# Editing a minibinder against a lytic transglycosylase

The target is a lytic transglycosylase from Hyphomicrobiales.

Target sequence: MRQFAPFLIVVVLALPQPSLAQRAQYESMVAAHAQANGVPVELVHRVIVRESRYNPRAVHRGNYGMMQIKLATARGLGYTGTAEGLLDPETNLTYAVKYLAGAYRAAHGNHNRAVAYYAGGYYYVAKRQRQQRAQHETMSADAEYPGAPLSIAPR

Starting binder: MAFDSADLSREEVEEVLDEPLDGVERAAEFLAEVTGEPESEILFELSAIHEDWERRVYENAESREEFEELLDEFLDRLFAAMDRILDAAE

Here is the predicted structure of the unmutated complex.
């Protein structure tokens, strides 16, 4: 299907100006989490736009906050609070960018694939990464690990 | 899964079985958007993978280890299907 125009028209006609204004509010917070987790900052913004358009109070079918993370996913990454706590932007980014980093590594840096993995139920892969990190003294795979590539779910 | 004990709580199992279905739906929506393929066809394929996994969990998983092995296999199949769908559109 070559429906190029509908997709581009939706993106352009959506007048992303309100989202761009809200982006400025979160620019430094997003940059900090993206840098800490080794994820391109623009990929994090792309997910935020797609998931909530920077609405930190968004809730849809058990997906919470700016990056629409599930409680179980955040719990697998070490979160101990309530679902409502994921509506705080700093808390949401803390766990959702960690989740996205796992998807990004599994996708070998391909952005579309990373977003698909992020959307598709990365829940147990994120839990597995947390278990591996807790078992391994060095958490080098997160930020600057130069060793073997990590293959998350598919291996 | 007939196992409902301290090793794997009923709430944890139910959460894991139900949440991937939402993920399948969201992935199908995204994949349709970027590939131009009909969302319903993508959803049918990914949902079939989820339904097969759910059935296998119900029939075969009697320990946390077996449950996690089936989950790992499901995730492999799901990611492989999503990869194929993305690659075919290039």
């Amino acid at each position: 299907m070559r429906q190029f125009a509908p997709f581009l028209i939706v993106v352009v006609l959506a007048l992303p100006q309100p989202s761009l204004a809200q982006r400025a509010q979160y620019e430094s917070m997003v940059a900090a989490h993206a840098q800490a987790n080794g994820v391109p900052v623009e990929l994090v913004h792309r997910v935020i736009v797609r998931e909530s358009r920077y609405n930190p109070r968004a809730v849809h079918r058990g997906n919470y906050g700016m990056m629409q993370i599930k409680l179980a996913t955040a719990r697998g990454l070490g979160y101990t609070g309530t679902a409502e706590g994921l509506l705080d932007p700093e808390t949401n980014l803390t766990y959702a960018v960690k989740y996205l980093a796992g998807a990004y590594r599994a996708a070998h840096g391909n952005h579309n694939r990373a977003v698909a993995y992020y959307a598709g139920g990365y829940y147990y892969v994120a839990k597995r990464q947390r278990q591996q990190r807790a078992q391994h003294e060095t958490m080098s795979a997160d930020a600057e690990y130069p060793g073997a590539p990590l293959s998350i779910a598919p291996r | 899964m007939a196992f409902d004990s301290a090793d794997l709580s009923r709430e944890e199992v139910e959460e894991v079985l139900d949440e991937p279905l939402d993920g399948v739906e969201r992935a199908a929506e995204f994949l349709a958007e970027v590939t131009g393929e009909p969302e319903s066809e993508i959803l049918f394929e990914l949902s079939a993978i989820h339904e097969d996994w759910e059935r296998r969990v119900y029939e075969n998983a009697e320990s946390r280890e077996e449950f996690e092995e089936l989950l790992d296999e499901f995730l492999d199949r799901l990611f492989a299907a999503m990869d194929r769908i993305l690659d075919a559109a290039e």

All structures here are computer models, and each effect on binding is predicted from them rather than measured.

1. L71F and D72E, made together in the binder's third helix, leave predicted binding about the same. Neither original residue has a steady contact with the target. Afterwards, Phe71 rests against target Ile152 and Glu72 just reaches target Arg130. The binder also shifts, bringing its Val16 onto Ile152 and its Glu19 into a hydrogen bond with target Tyr122. These extra contacts bring no net advantage, so the starting design remains the baseline, the best design so far and the one that receives the next edit.

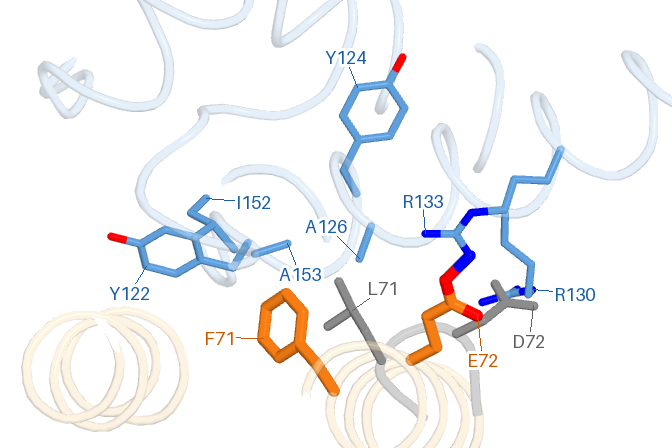
L71F and D72E near target Arg130 and Ile152, with old side chains in gray, new ones in orange and target residues in blue. Each close-up shows one of several predicted models, with close polar atoms joined by dashes; the text follows the consensus of the predictions, so the two can differ.

2. M82I, also in the third helix, ranks level with the baseline. Methionine lies against target Ala116 and Tyr117, and isoleucine keeps both contacts despite a shift in the binder's position. Either hydrophobic side chain seems able to cover this patch. The edit is not kept.

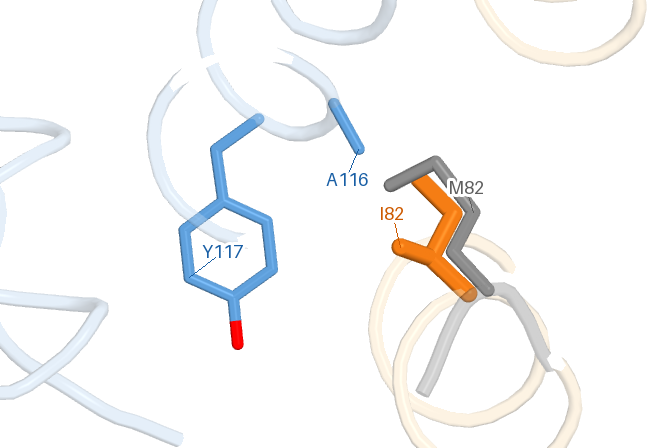
M82I beside target Ala116 and Tyr117.

3. With L31W in the first helix, the variant comes out far behind in the prediction. Leu31 only grazes target Ala116, and with tryptophan there the binder cannot be placed on the target with confidence. The large ring may crowd the interface or disturb the binder's own core, but there are no reliable new contacts to settle the matter. Leucine stays.

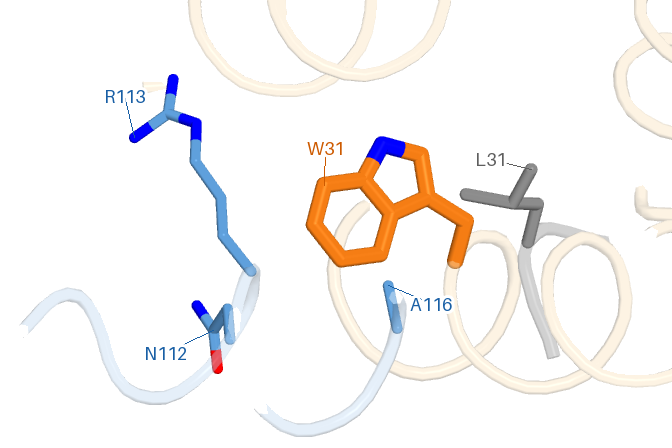
L31W with target Asn112, Arg113 and Ala116.

4. R26L, in the first helix, is predicted to impair binding. Arg26 forms a salt bridge with target Glu51, hydrogen-bonds to target Asn63 and lies against target Ala119. Leucine merely brushes the target's Arg50 and Ala119, and the binder shifts. A short hydrocarbon side chain cannot replace either polar interaction, which probably explains the loss. The baseline keeps its arginine.

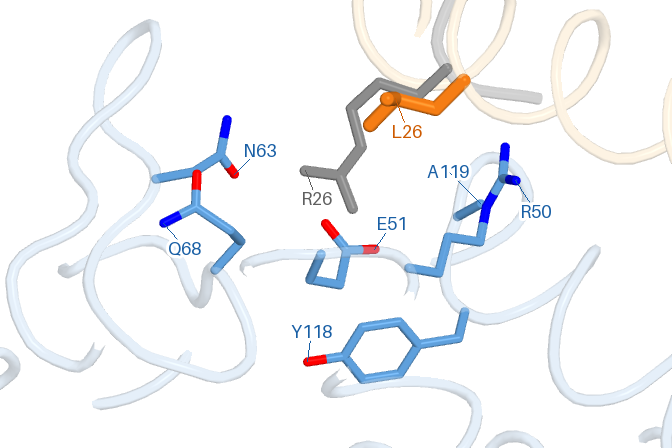
R26L among target Arg50, Glu51, Asn63 and Ala119.

5. F30V, one turn further along the first helix, is predicted to improve binding. Phe30 touches target Arg50, Asn112, Val115 and Ala116, and valine keeps all but Asn112. As the binder resettles, its Glu29 gains a salt bridge with Arg50, and its Glu19 meets target Tyr124 through packing and a hydrogen bond. The smaller side chain may let the helix sit more comfortably while still covering the hydrophobic patch. This variant becomes the baseline.

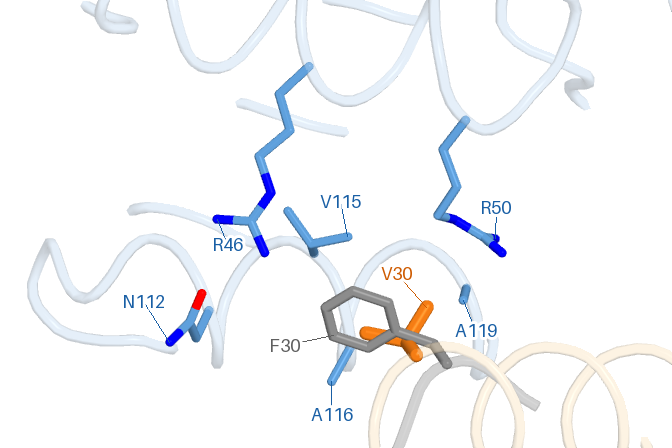
F30V facing target Arg50, Asn112, Val115 and Ala116.

6. The predicted effect of F79Y, in the third helix, is neutral. In the baseline, Phe79 nestles among target Tyr117, Gly120, Gly121, Tyr122 and Val125. Tyrosine retains only Tyr117, and the binder's Glu19 loses its hold on target Tyr124. The added hydroxyl seems to change how the ring sits, though the contacts do not explain why this costs so little. Phenylalanine is retained.

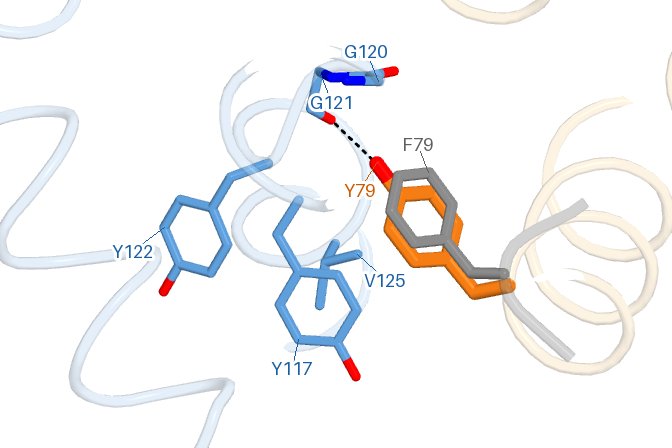
F79Y with target Tyr117, Gly120, Gly121, Tyr122 and Val125.

7. E25F, in the first helix, ranks about the same as the baseline. Glu25 makes only glancing contact with target Arg61 in the baseline model, and phenylalanine finds no steady partner. The binder shifts so that its Val16 meets target Ile152 while its Glu19 leaves target Tyr124. Position 25 appears peripheral enough to tolerate very different chemistry, and the edit is dropped.

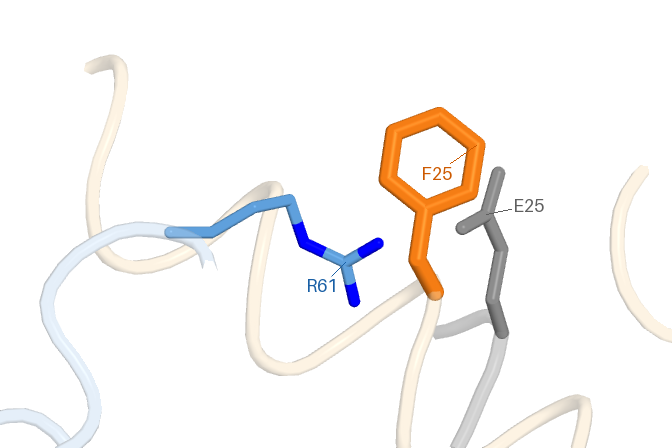
E25F near target Arg61.

8. The R26N variant is predicted to bind more weakly. Asparagine preserves this first-helix position's contact with target Ala119, but loses arginine's salt bridge to target Glu51 and hydrogen bond to target Asn63. The binder's Asp22 also loses its bond to Asn63. Since both leucine and asparagine fall behind, arginine's reach and positive charge probably matter more than polarity alone, even with the like-charged target Arg50 nearby. Arg26 stays.

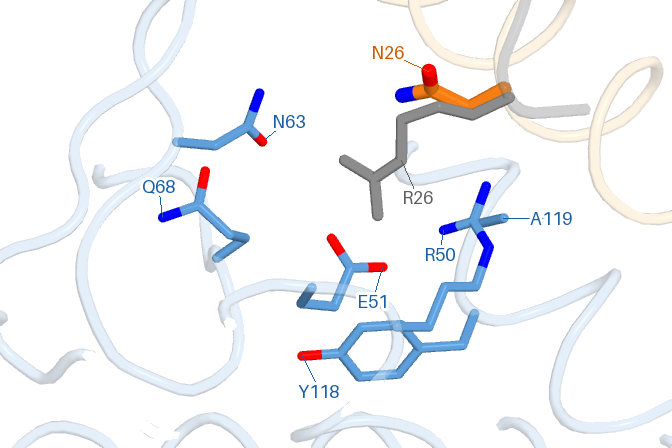
R26N among target Arg50, Glu51, Asn63 and Ala119.

9. D83V, in the third helix, has a strongly negative predicted effect. Asp83 forms a salt bridge with target Arg113 and a hydrogen bond with target Tyr117, whereas valine hardly reaches either residue. A carboxylate can pair with arginine and accept a hydrogen bond from tyrosine at once, and losing both roles is the likely reason for the large drop. The baseline is unchanged.

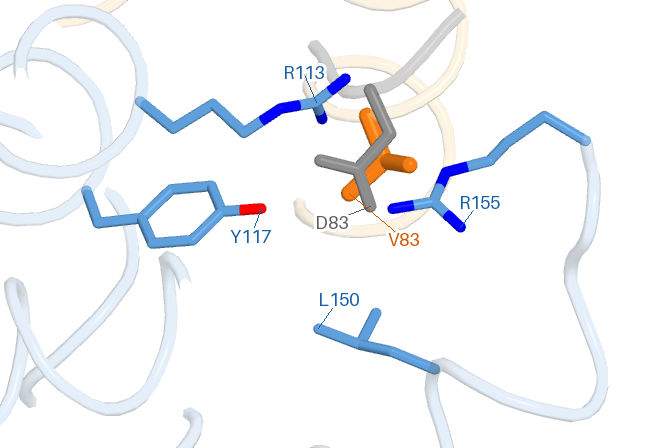
D83V beside target Arg113 and Tyr117.

10. L86W, near the end of the third helix, ranks far lower. Leu86 leans on target Arg113, and tryptophan touches both that residue and target Asn112. However, the binder moves, and its Glu90 loses a salt bridge to Arg113. The bulky ring may disrupt the arrangement around this arginine, outweighing the added contact. The edit is discarded.

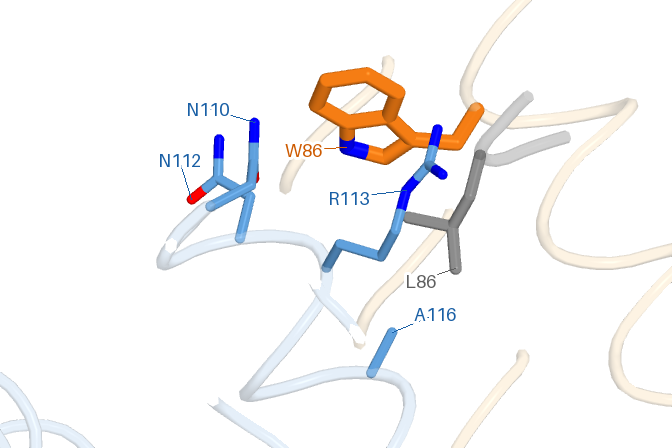
L86W with target Asn110, Asn112, Arg113 and Ala116.

11. P20R in the first helix and M82I in the third together come out ahead in the prediction. Pro20 has no steady target contact, while Arg20 lies against target Tyr124, which the binder's Glu19 gives up. Ile82 keeps methionine's contact with target Tyr117 but not with target Ala116. Arginine can interact favorably with an aromatic ring, and removing proline may steady the helix. The earlier neutral result for M82I points toward P20R, but it came on a different baseline, so the gain belongs to the pair. Both edits enter the baseline.

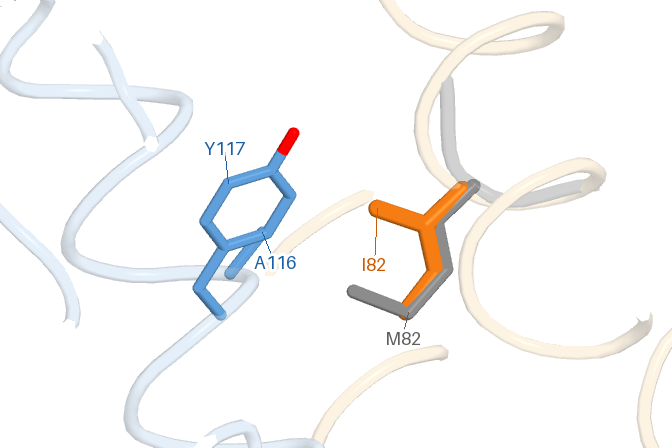
M82I, one of this variant's two edits, beside target Ala116 and Tyr117.

12. E66D makes no appreciable difference to predicted binding. This third-helix position has no steady contact with the target as either glutamate or aspartate. Shortening a side chain away from the interface while keeping its charge would be expected to do little, and Glu66 remains.

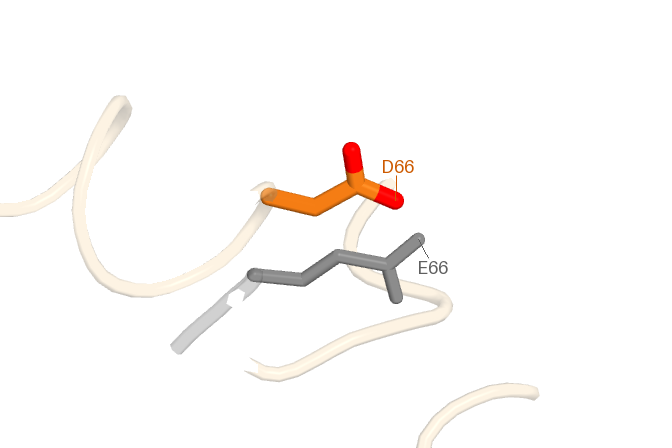
E66D, with no target residue close enough to be drawn.

13. Combining V34M in the first helix with E90L at the binder's C-terminus is predicted to impair binding severely. Val34 touches target Asn112, and methionine extends that contact to target Val115. Leu90 gives up glutamate's salt bridge with target Arg113 and only skims Asn112. The binder shifts, gaining some contacts but pulling its Arg20 off target Tyr124 and its Leu75 off target Tyr124 and Val125. The lost charge, the added bulk or both could be responsible. Neither edit is carried forward.

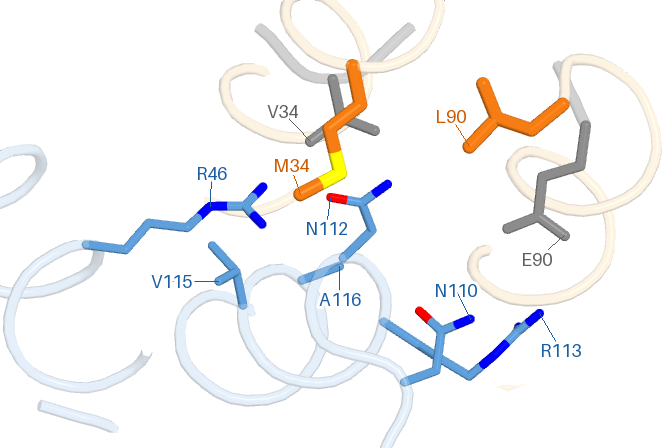
V34M and E90L with target Asn112, Arg113 and Val115.

14. With G23D in the first helix, the binder is predicted to bind more tightly. Gly23 makes only faint contact with target Ala119 and Gly120. Aspartate fits against target Gly120 and Gly121 and forms a salt bridge with target Lys70. Elsewhere, the binder's Asp22 gains packing against Lys70, and its Asp72 gains a backbone hydrogen bond with target Arg128. The target's glycines plausibly leave room for a short side chain that complements the lysine's charge. This variant is the new baseline.

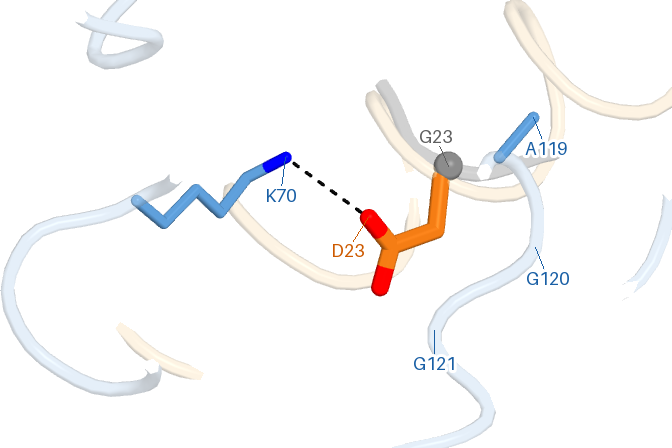
G23D near target Lys70, Ala119, Gly120 and Gly121.

15. V30F in the first helix, paired with L86F in the third, ranks lower than the baseline. Phe30 adds target Arg46 and Asn112 to valine's contacts, and Phe86 adds target Asn112 and Ala116 to leucine's. Meanwhile, the binder's Glu29 loses its salt bridge with target Arg50, and its Asp83 no longer packs against target Tyr117. Two rings may crowd this stretch of target helix. The result agrees with the earlier preference for Val30, although the effect of L86F alone is unknown. Both edits are dropped.

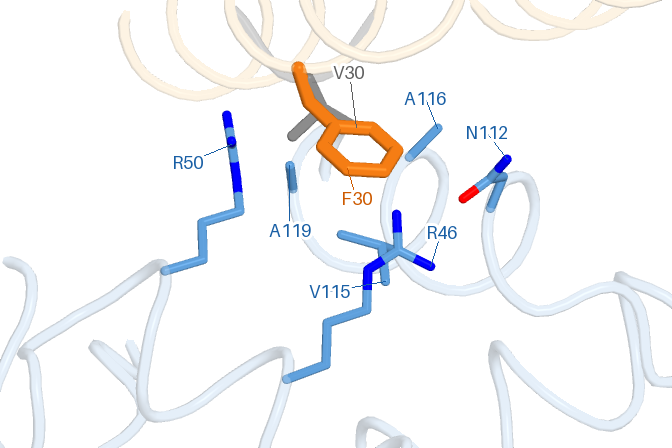
V30F, one of this variant's two edits, facing target Arg46, Arg50, Asn112, Val115 and Ala116.

The best design overall is variant 14, which carries P20R, G23D, F30V and M82I. It ranks far higher than the start in predicted binding, and its interface is modelled with confidence.

Final binder: MAFDSADLSREEVEEVLDERLDDVERAAEVLAEVTGEPESEILFELSAIHEDWERRVYENAESREEFEELLDEFLDRLFAAIDRILDAAE

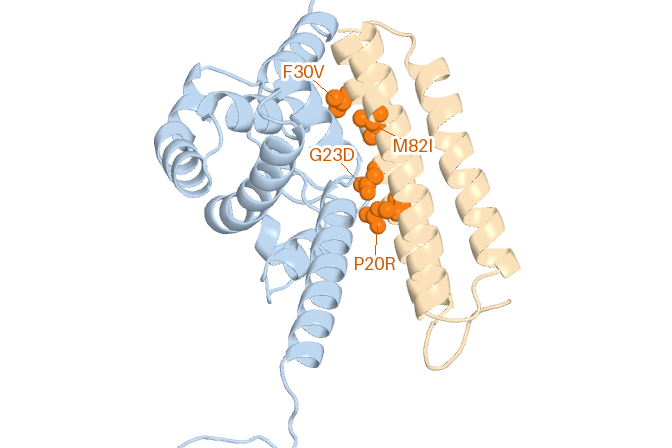
The whole final complex, with the target in pale blue, the binder in pale orange and the side chains that differ from the start as orange spheres.

Against this target, the predictions favor a binder whose first and third helices present acidic side chains around a compact hydrophobic patch. On the first helix, Asp22 pairs with target Arg61 and Lys70, Asp23 with the same lysine, and Glu29 and Glu33 with target Arg50. Position 26 prefers the opposite charge, an arginine long enough to reach target Glu51. Position 30 does better with a small valine than with phenylalanine against target Val115 and Ala116. Arg20, favored together with Ile82, rests on target Tyr124.

On the third helix, the clearest predicted preference is for Asp83, which engages target Arg113 and Tyr117, while the binder's Asp87 and terminal Glu90 pair with the same arginine. Binder residues Leu75, Phe79, Ile82 and Leu86 provide hydrophobic packing, with tyrosine tolerated at 79 and methionine at 82.

The predictions disfavor tryptophan at binder positions 31 and 86, the tested uncharged replacements for Arg26 and Asp83, and the pairs V34M with E90L and V30F with L86F. Larger side chains often touch more of this target, but the higher-ranked designs are those that preserve its salt bridges with the binder or add new ones.